# Nanobody mutations against a U2A'/phosphoprotein 32 family A C-terminal domain-containing protein

Target sequence, from a Rhabditomorpha protein and possibly just one domain of it: MLCYVKEYDMVRLTVELIDNAPQFINTVRERELNLRGYKIPVIENMGVTRDQFDVIDLTDNDVKRLDNLPLLKRLHTLYLHNNRVQ

Starting nanobody (VHH), 123 residues: QVKLEESGGGSVQAGGSLRLSCAASGHTFDLYIMGWFRQVPGKEREGVARILSKDDSTWYADSVRDRFTISQDNAKNTVYLQMNSLKLEDTAIYYCTLVEIKGGSFSWRNAVWGQGTQVTVSS

Folding the sequences together gives this model.
């Protein structure tokens, strides 16, 4: 049995996480996916969104690189506040 | 005002290669994404590939993965798209784009676009 916690914790951006994340129509009538505050380190699995969102909010995660961020037709805005992208 | 100028398009036989270039002029940003969209006339444009200025983070559309390579030369403010193993369905107008990442966000609605360069693949 492990008696210690790993030096770092990561939350994968899994299909299940995306499917269960809050979705709503925001104040400017655009469809938004809320992925704030999960400690996500890597963008992945964005194809699961089926390009159904205008805005995706990744505020307060640990993203350092924009690998795997697709150029989708509908998705036009990504929030990355309080991440590690410099 | 930033301006983008594409070059390197043209005609090639299927299985051939082309290299597109896109030079940015007029201003430089601290953090930005450059990339390529393509459009067949009468159809919606689609994303092809993009690269982050800071660290070369990339993305490729599934239809071009393993055939196309995006790269950049930040000293020249230029991005390149190496297009190998070209197929008939790659025929399109290719548009370079640049978007600034500002205050922890970006929107393609604020992107700068080039004039487009035609790529034609023939059998």
């Amino acid at each position: 049995m492990l008696c210690y916690v790993k030096e770092y914790d990561m939350v994968r951006l899994t299909v299940e996480l995306i499917d269960n994340a809050p979705q709503f129509i925001n104040t400017v009538r655009e469809r938004e996916l809320n992925l704030r505050g999960y400690k996500i380190p890597v963008i992945e699995n964005m194809g699961v969104t089926r390009d159904q969102f205008d805005v995706i909010d990744l505020t307060d995660n640990d993203v350092k690189r924009l690998d795997n961020l697709p150029l989708l037709k509908r998705l036009h805005t990504l929030y990355l506040h309080n991440n590690r992208v410099q | 005002q930033v301006k983008l100028e594409e070059s390197g398009g043209g005609s090639v036989q299927a299985g051939g290669s082309l290299r597109l270039s896109c030079a940015a002029s007029g201003h430089t940003f601290d953090l930005y994404i450059m990339g390529w969209f393509r459009q067949v006339p009468g159809k919606e444009r689609e994303g092809v590939a993009r690269i982050l200025s800071k660290d070369d983070s990339t993305w490729y559309a599934d239809s071009v993965r393993d055939r196309f390579t995006i790269s950049q030369d930040n000293a020249k403010n230029t991005v390149y798209l190496q297009m190998n193993s070209l197929k008939l369905e790659d025929t399109a107008i290719y548009y370079c784009t640049l978007v600034e990442i500002k205050g922890g966000s970006f929107s393609w609605r604020n992107a700068v676009w080039g004039q487009g360069t035609q790529v034609t693949v023939s059998s």

Residues are numbered sequentially along each chain, without an antibody numbering scheme. The site on the target included strand residues Glu30 and Thr77 to Tyr79, a loop stretch from Lys64 to Lys73, and further loop residues Leu75, His76, Leu80, His81, Val85 and Gln86. The nanobody's CDR2 lay mainly along the loop stretch, while CDR3 ran beside target residues His76 to His81.

All structures and binding effects described here were predicted by computation, and none was measured. Each design carried one nanobody mutation and was compared with the parent sequence, meaning the best design up to that point.

## Gly104Asp

Gly104Asp, in CDR3, was expected to reduce affinity. The glycine had formed backbone hydrogen bonds with the backbone of target Leu80 and His81, whereas the mutant could not be placed reliably. Glycine allows close approach and unusual backbone angles, and aspartate may have denied the loop both.

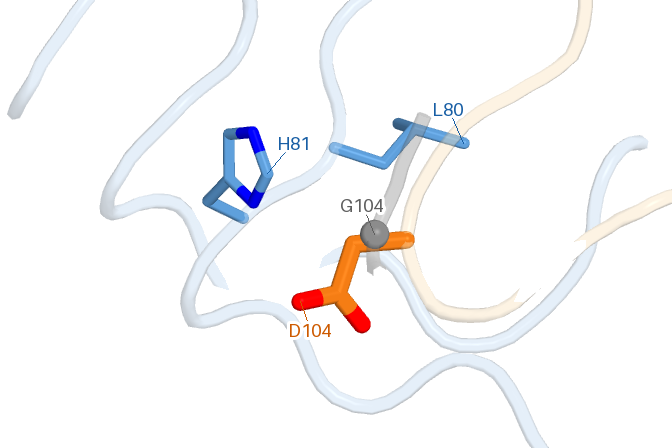
Gly104Asp beside target Leu80 and His81, with the old residue in gray, the new one in orange and the target's residues in blue. In every panel, a dashed line is a polar contact in that particular model; only those that persist from model to model count as bonds in the text.

## Ser107Gln

The Ser107Gln design was also expected to bind more weakly. This CDR3 serine had rested against target Thr77, hydrogen bonding to it and to the backbone of His76. The mutant's pose was uncertain, but glutamine's polar group may have reached too far for such nearby partners.

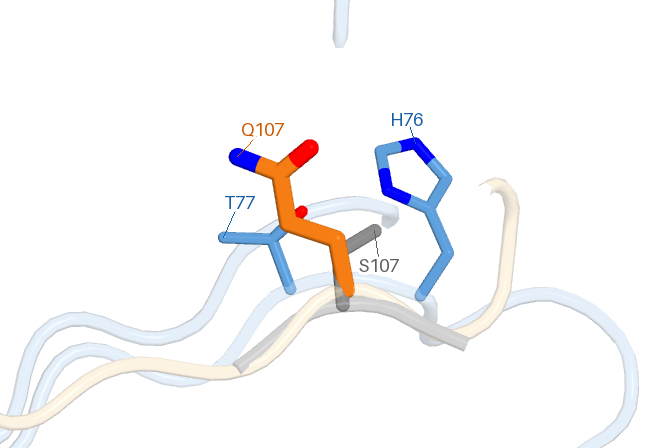
Ser107Gln with target His76 and Thr77.

## Asp55Tyr

In CDR2, Asp55Tyr was expected to lower affinity. Aspartate had lain against target Arg65 and formed a salt bridge with it. No dependable pose emerged for the tyrosine design. A neutral ring cannot pair charges with arginine, which plausibly accounted for the loss.

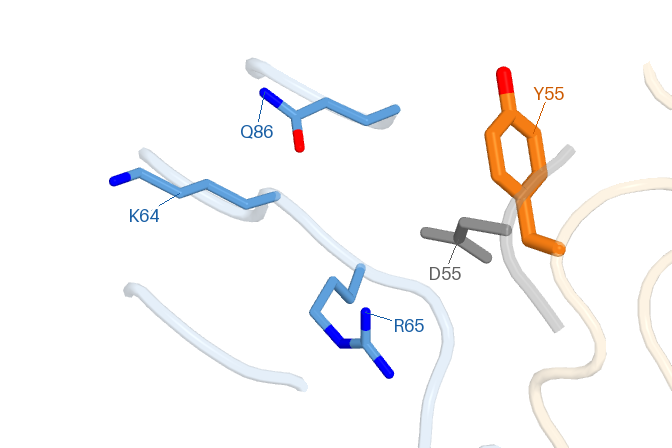
Asp55Tyr with target Lys64, Arg65 and Gln86.

## Phe106Asn

Predicted affinity fell with Phe106Asn. The CDR3 phenylalanine had contacted target Leu69 and Leu78, and its backbone had hydrogen bonded to that of Leu78. The mutant's placement was unresolved, though a small polar amide was probably a poor match for these greasy neighbours.

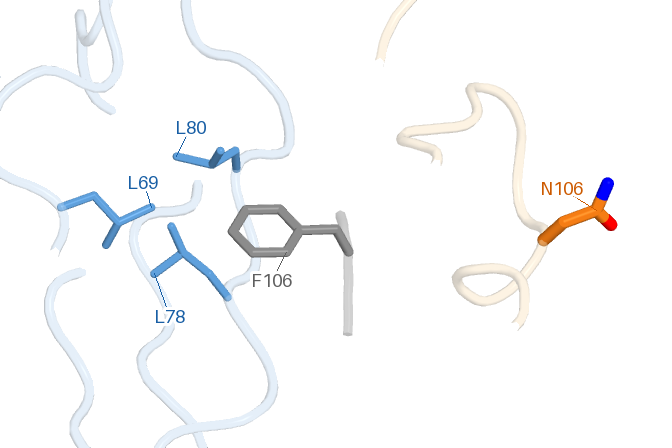
Phe106Asn, laid onto the parent's pose, with target Leu69, Leu78 and Leu80.

## Ser107Asn

Ser107Asn was expected to reduce affinity. The serine's hydrogen bonds to target Thr77 and the His76 backbone could not be confirmed for asparagine, as the complex was not modelled with confidence. Both amides had now fared worse, suggesting that polarity alone was insufficient and that the compact hydroxyl mattered.

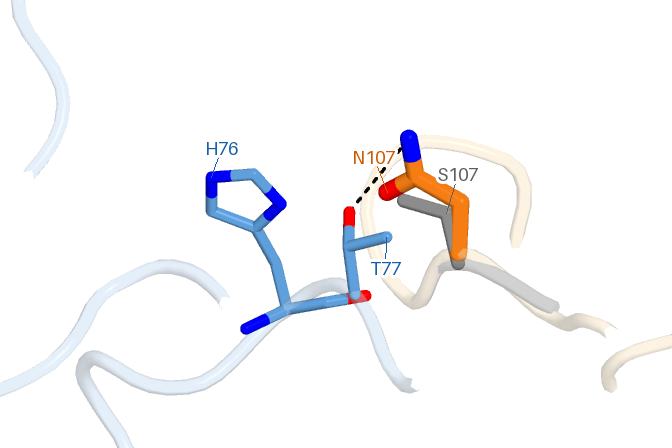
Ser107Asn next to target His76 and Thr77.

## Gly104Arg

Weaker binding was predicted for Gly104Arg. Where glycine had paired with the backbone of target Leu80 and His81, the arginine design gave no trustworthy arrangement. Since opposite charges both lost ground here, the likelier problem was having a sizeable side chain at all.

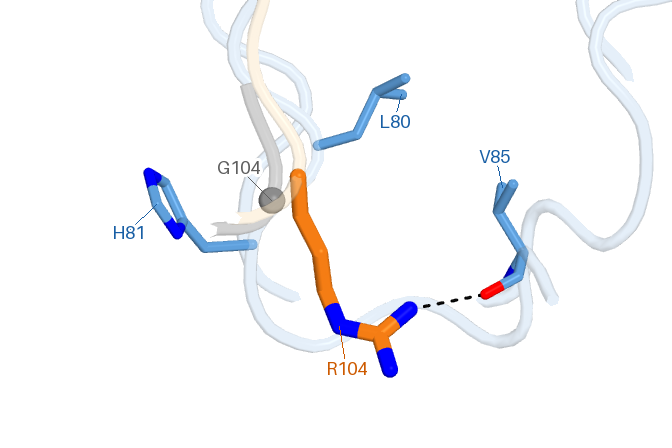
Gly104Arg with target Leu80, His81 and Val85.

## Ser57Leu

Ser57Leu, in CDR2, was expected to weaken binding. Serine had nestled against target Arg65, Leu66 and Asp67, with a hydrogen bond to the Leu66 backbone. Leucine's contacts remained uncertain, but it lacks a hydroxyl to make that bond and may have crowded the loop.

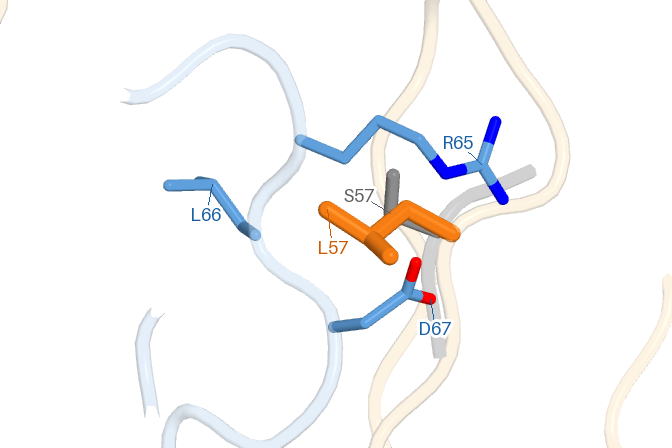
Ser57Leu, superimposed on the parent's pose, with target Arg65, Leu66 and Asp67.

## Arg109Asp

The charge reversal Arg109Asp was expected to reduce affinity. The CDR3 arginine had made a salt bridge with target Glu30, and had both leaned on and hydrogen bonded to His76. The mutant had no credible pose. Aspartate would be short for these contacts and would probably repel Glu30.

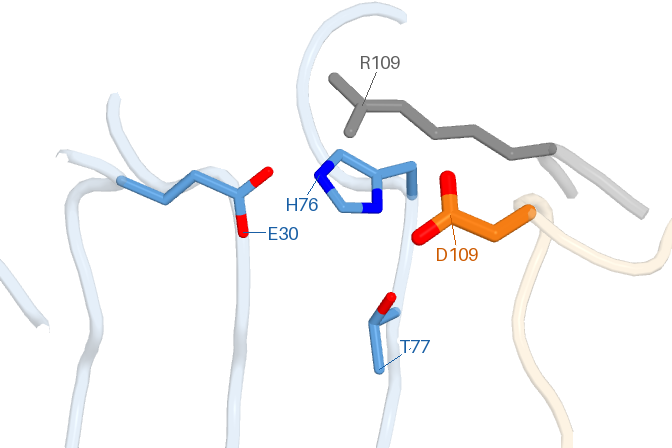
Arg109Asp with target Glu30, His76 and Thr77.

## Ser57Trp

Ser57Trp lowered the predicted affinity. Serine's close fit against target Arg65 to Asp67, including its bond to the Leu66 backbone, gave way to an uncertain complex. Together with the leucine result, this suggested that hydrophobic bulk could not replace a small hydrogen-bonding group here.

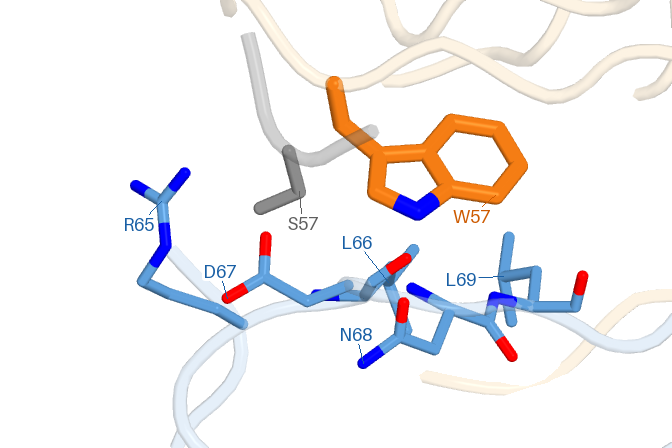
Ser57Trp beside the target loop from Arg65 to Leu69.

## Arg50Ile

With Arg50Ile, affinity was expected to drop. This CDR2 arginine had lain across target Leu66, Leu69 and Leu71 and hydrogen bonded to the backbone of Leu66 and Leu69. The mutant could not be positioned reliably. Isoleucine might seem suited to a leucine patch, but it lacks arginine's reach and hydrogen-bond donors, and this probably outweighed its hydrophobicity.

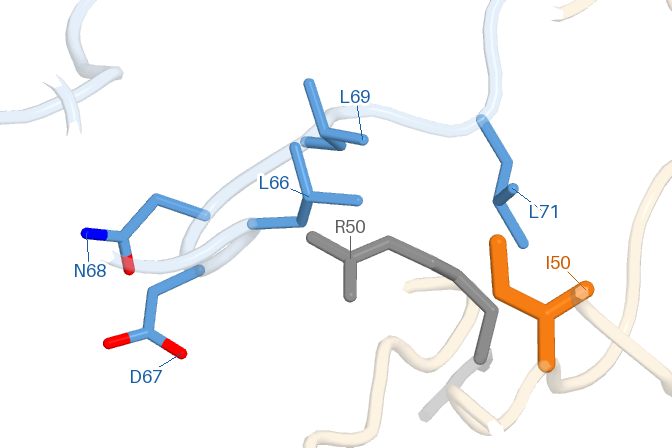
Arg50Ile with target Leu66 to Leu69 and Leu71.

## Ile33Val

Ile33Val, in CDR1, was expected to reduce affinity. Isoleucine had touched target Leu66, and the valine design yielded no firm pose. The contacts left it unclear why so conservative a change was unfavourable.

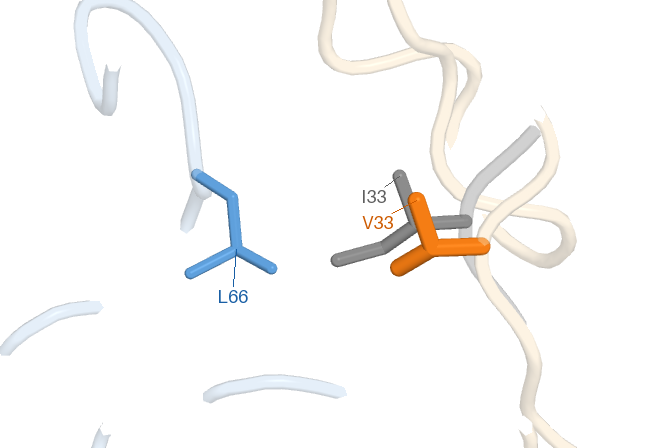
Ile33Val near target Leu66.

## Ser105Ile

Ser105Ile was expected to leave affinity about the same. The CDR3 serine had rested on target Tyr79 without a hydrogen bond, so there may have been little specific chemistry to lose. The mutant's pose was doubtful, however, making this weak evidence of tolerance. Serine was retained.

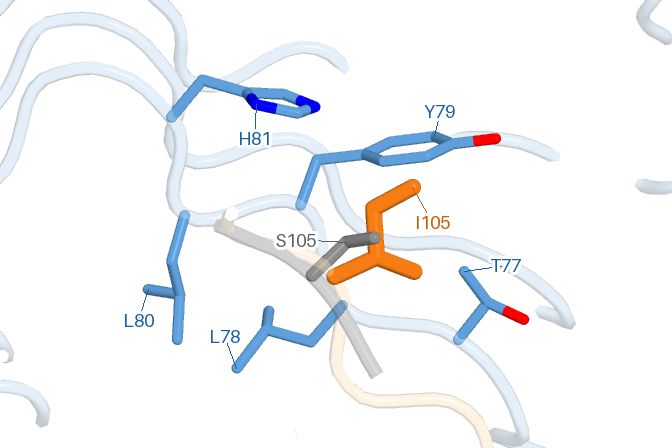
Ser105Ile alongside target residues Thr77 to His81.

## Ile33Arg

A loss of affinity was predicted for Ile33Arg. Isoleucine's contact with target Leu66 had no reliable counterpart in the mutant model. A long cation may have been hard to accommodate beside that leucine and the nanobody's own Arg50. With no improvement so far, the starting nanobody remained the parent sequence.

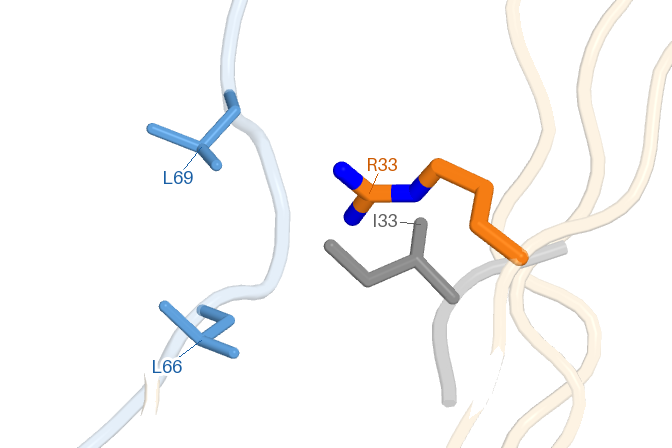
Ile33Arg with target Leu66 and Leu69.

## Phe106Leu

Phe106Leu was expected to enhance affinity, and it became the parent sequence. Leucine kept the backbone hydrogen bond and side-chain contact with target Leu78 but gave up phenylalanine's contact with Leu69. Elsewhere, nanobody Ser105 gained a hydrogen bond to target His81, and nanobody Leu31 lost touch with target Gln86.

Unlike asparagine, leucine preserved the position's hydrophobic character. Being smaller than phenylalanine, it may also have let CDR3 settle more comfortably against the target strand.

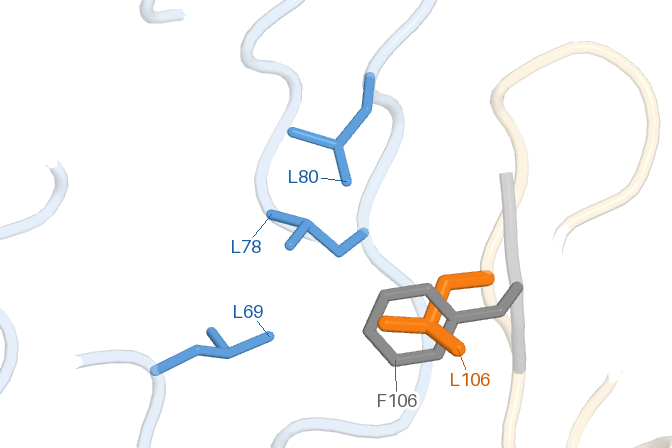
Phe106Leu with target Leu69, Leu78 and Leu80.

## Gly104Asp revisited

Made on the new parent sequence, Gly104Asp was expected to reduce affinity sharply. Glycine in this parent had paired with the backbone of target Leu80, and the aspartate design again lacked a convincing pose. The repeated loss supported the inference that this part of CDR3 needed glycine's size or flexibility.

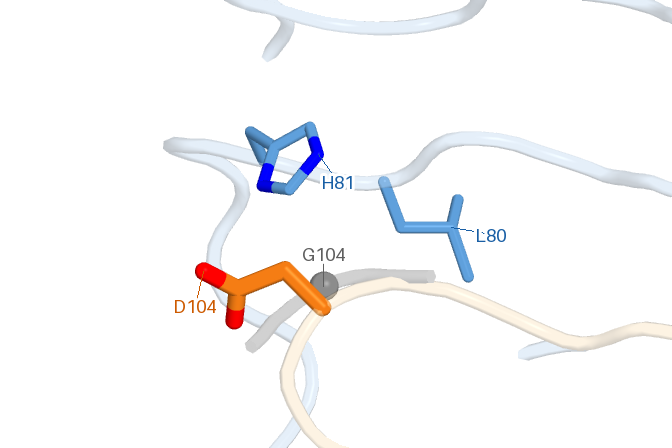
Gly104Asp in the Leu106 background, with target Leu80 and His81.

## Leu52Phe

Predicted affinity rose with Leu52Phe, in CDR2. Leucine had contacted only target Leu66, while phenylalanine kept that contact and also reached Val85. The larger ring probably helped by covering more nonpolar surface. A salt bridge between framework Glu44 and target Lys73, seen in the starting design, also returned. The mutation was carried forward with Phe106Leu.

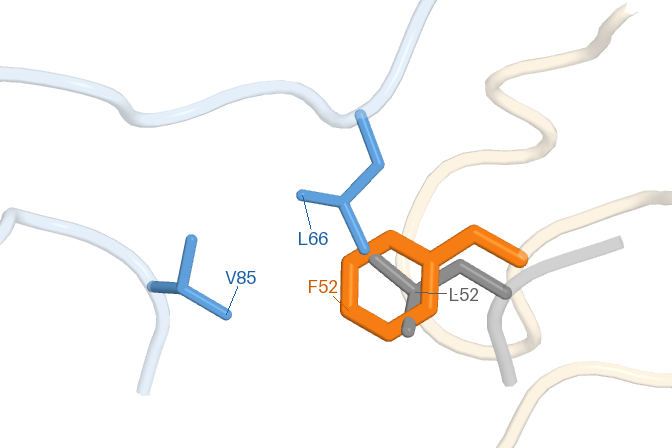
Leu52Phe with target Leu66 and Val85.

## Thr58Ser

Thr58Ser was expected to make little difference to affinity. Both residues used their backbone to hydrogen bond with target Asp67 and with the backbone of Asn68. Threonine's extra methyl group therefore seemed unimportant at this CDR2 position. The parent sequence kept threonine.

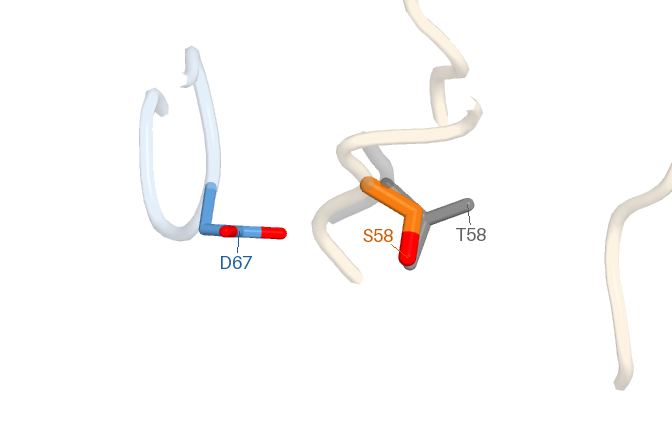
Thr58Ser beside target Asp67.

## Ile33Asn

Ile33Asn was expected to enhance affinity and was kept. Isoleucine had sat against target Leu66, whereas asparagine only grazed it. Meanwhile, nanobody Arg50 regained contact with Leu66, and Gly104 recovered its backbone hydrogen bond with target His81.

The benefit may thus have been indirect, arising from how the rest of the interface settled. Smaller size alone did not explain it, since valine had fared worse, and neither did polarity alone, given arginine. Both of those mutations had been made on an earlier parent sequence, which limited the comparison.

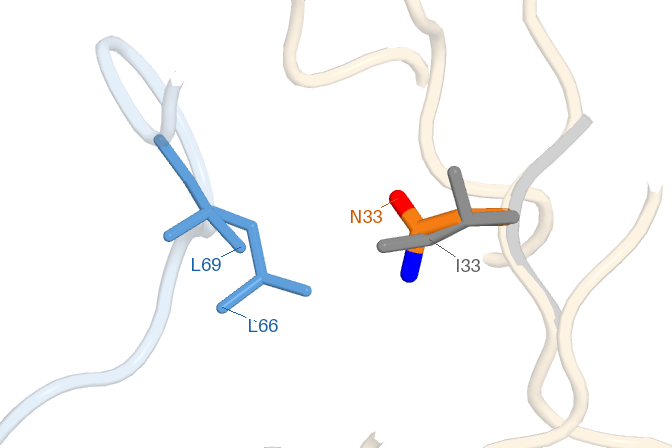
Ile33Asn with target Leu66 and Leu69.

## The final design

The best design combined Ile33Asn, Leu52Phe and Phe106Leu. It was expected to bind far more strongly than the starting nanobody, and its interface was modelled with confidence.

Final sequence: QVKLEESGGGSVQAGGSLRLSCAASGHTFDLYNMGWFRQVPGKEREGVARIFSKDDSTWYADSVRDRFTISQDNAKNTVYLQMNSLKLEDTAIYYCTLVEIKGGSLSWRNAVWGQGTQVTVSS

Some details had shifted along the way. In the final model, nanobody Leu31 again touched target Gln86, the hydrogen bond from nanobody Ser105 to target His81 was absent, and Leu106 retained only its backbone bond with target Leu78.

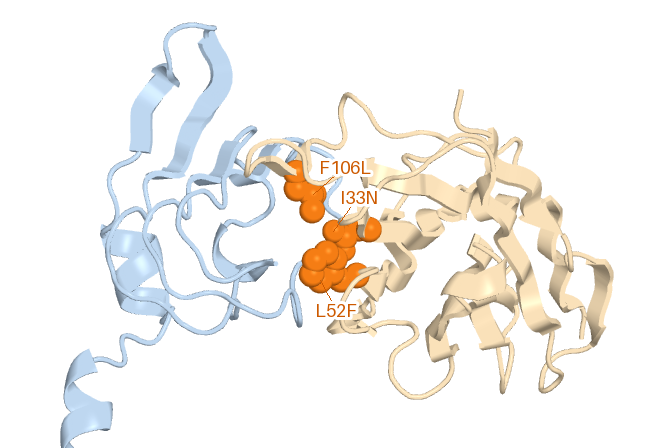
The whole final complex, with the target in pale blue, the nanobody in pale orange and the side chains that differ from the start as orange spheres.

## What the predictions favoured for this target

The predictions favoured a CDR3 that paired its backbone with the target's, through Gly104 with target Leu80 and His81, Leu106 with target Leu78, and Trp108 with target His76. Along this stretch they preferred glycine at 104, a moderately sized hydrophobic residue at 106 and a small hydroxyl at 107. Charged side chains at 104 and amides at 106 or 107 were changes to avoid.

Against the target's loop, the models favoured Arg50 and Ser57, both of which hydrogen bonded to exposed backbone. Hydrophobic replacements at either position lowered predicted affinity. Added bulk paid off at 52, where an aromatic ring spanned target Leu66 and Val85. Nanobody Phe37, Trp59 and Trp108 covered target Leu71, although none was mutated to test its contribution.

Complementary charges completed the modelled interface: nanobody Asp55 with target Arg65, nanobody Arg109 with target Glu30, and the untested nanobody Glu44 with target Lys73. Removing the charge at 55 or reversing it at 109 was disfavoured. Position 58 accepted serine or threonine, and 105 appeared to tolerate isoleucine, with less certainty. At 33 the predictions favoured asparagine and disfavoured valine and arginine, for reasons the direct contacts did not reveal.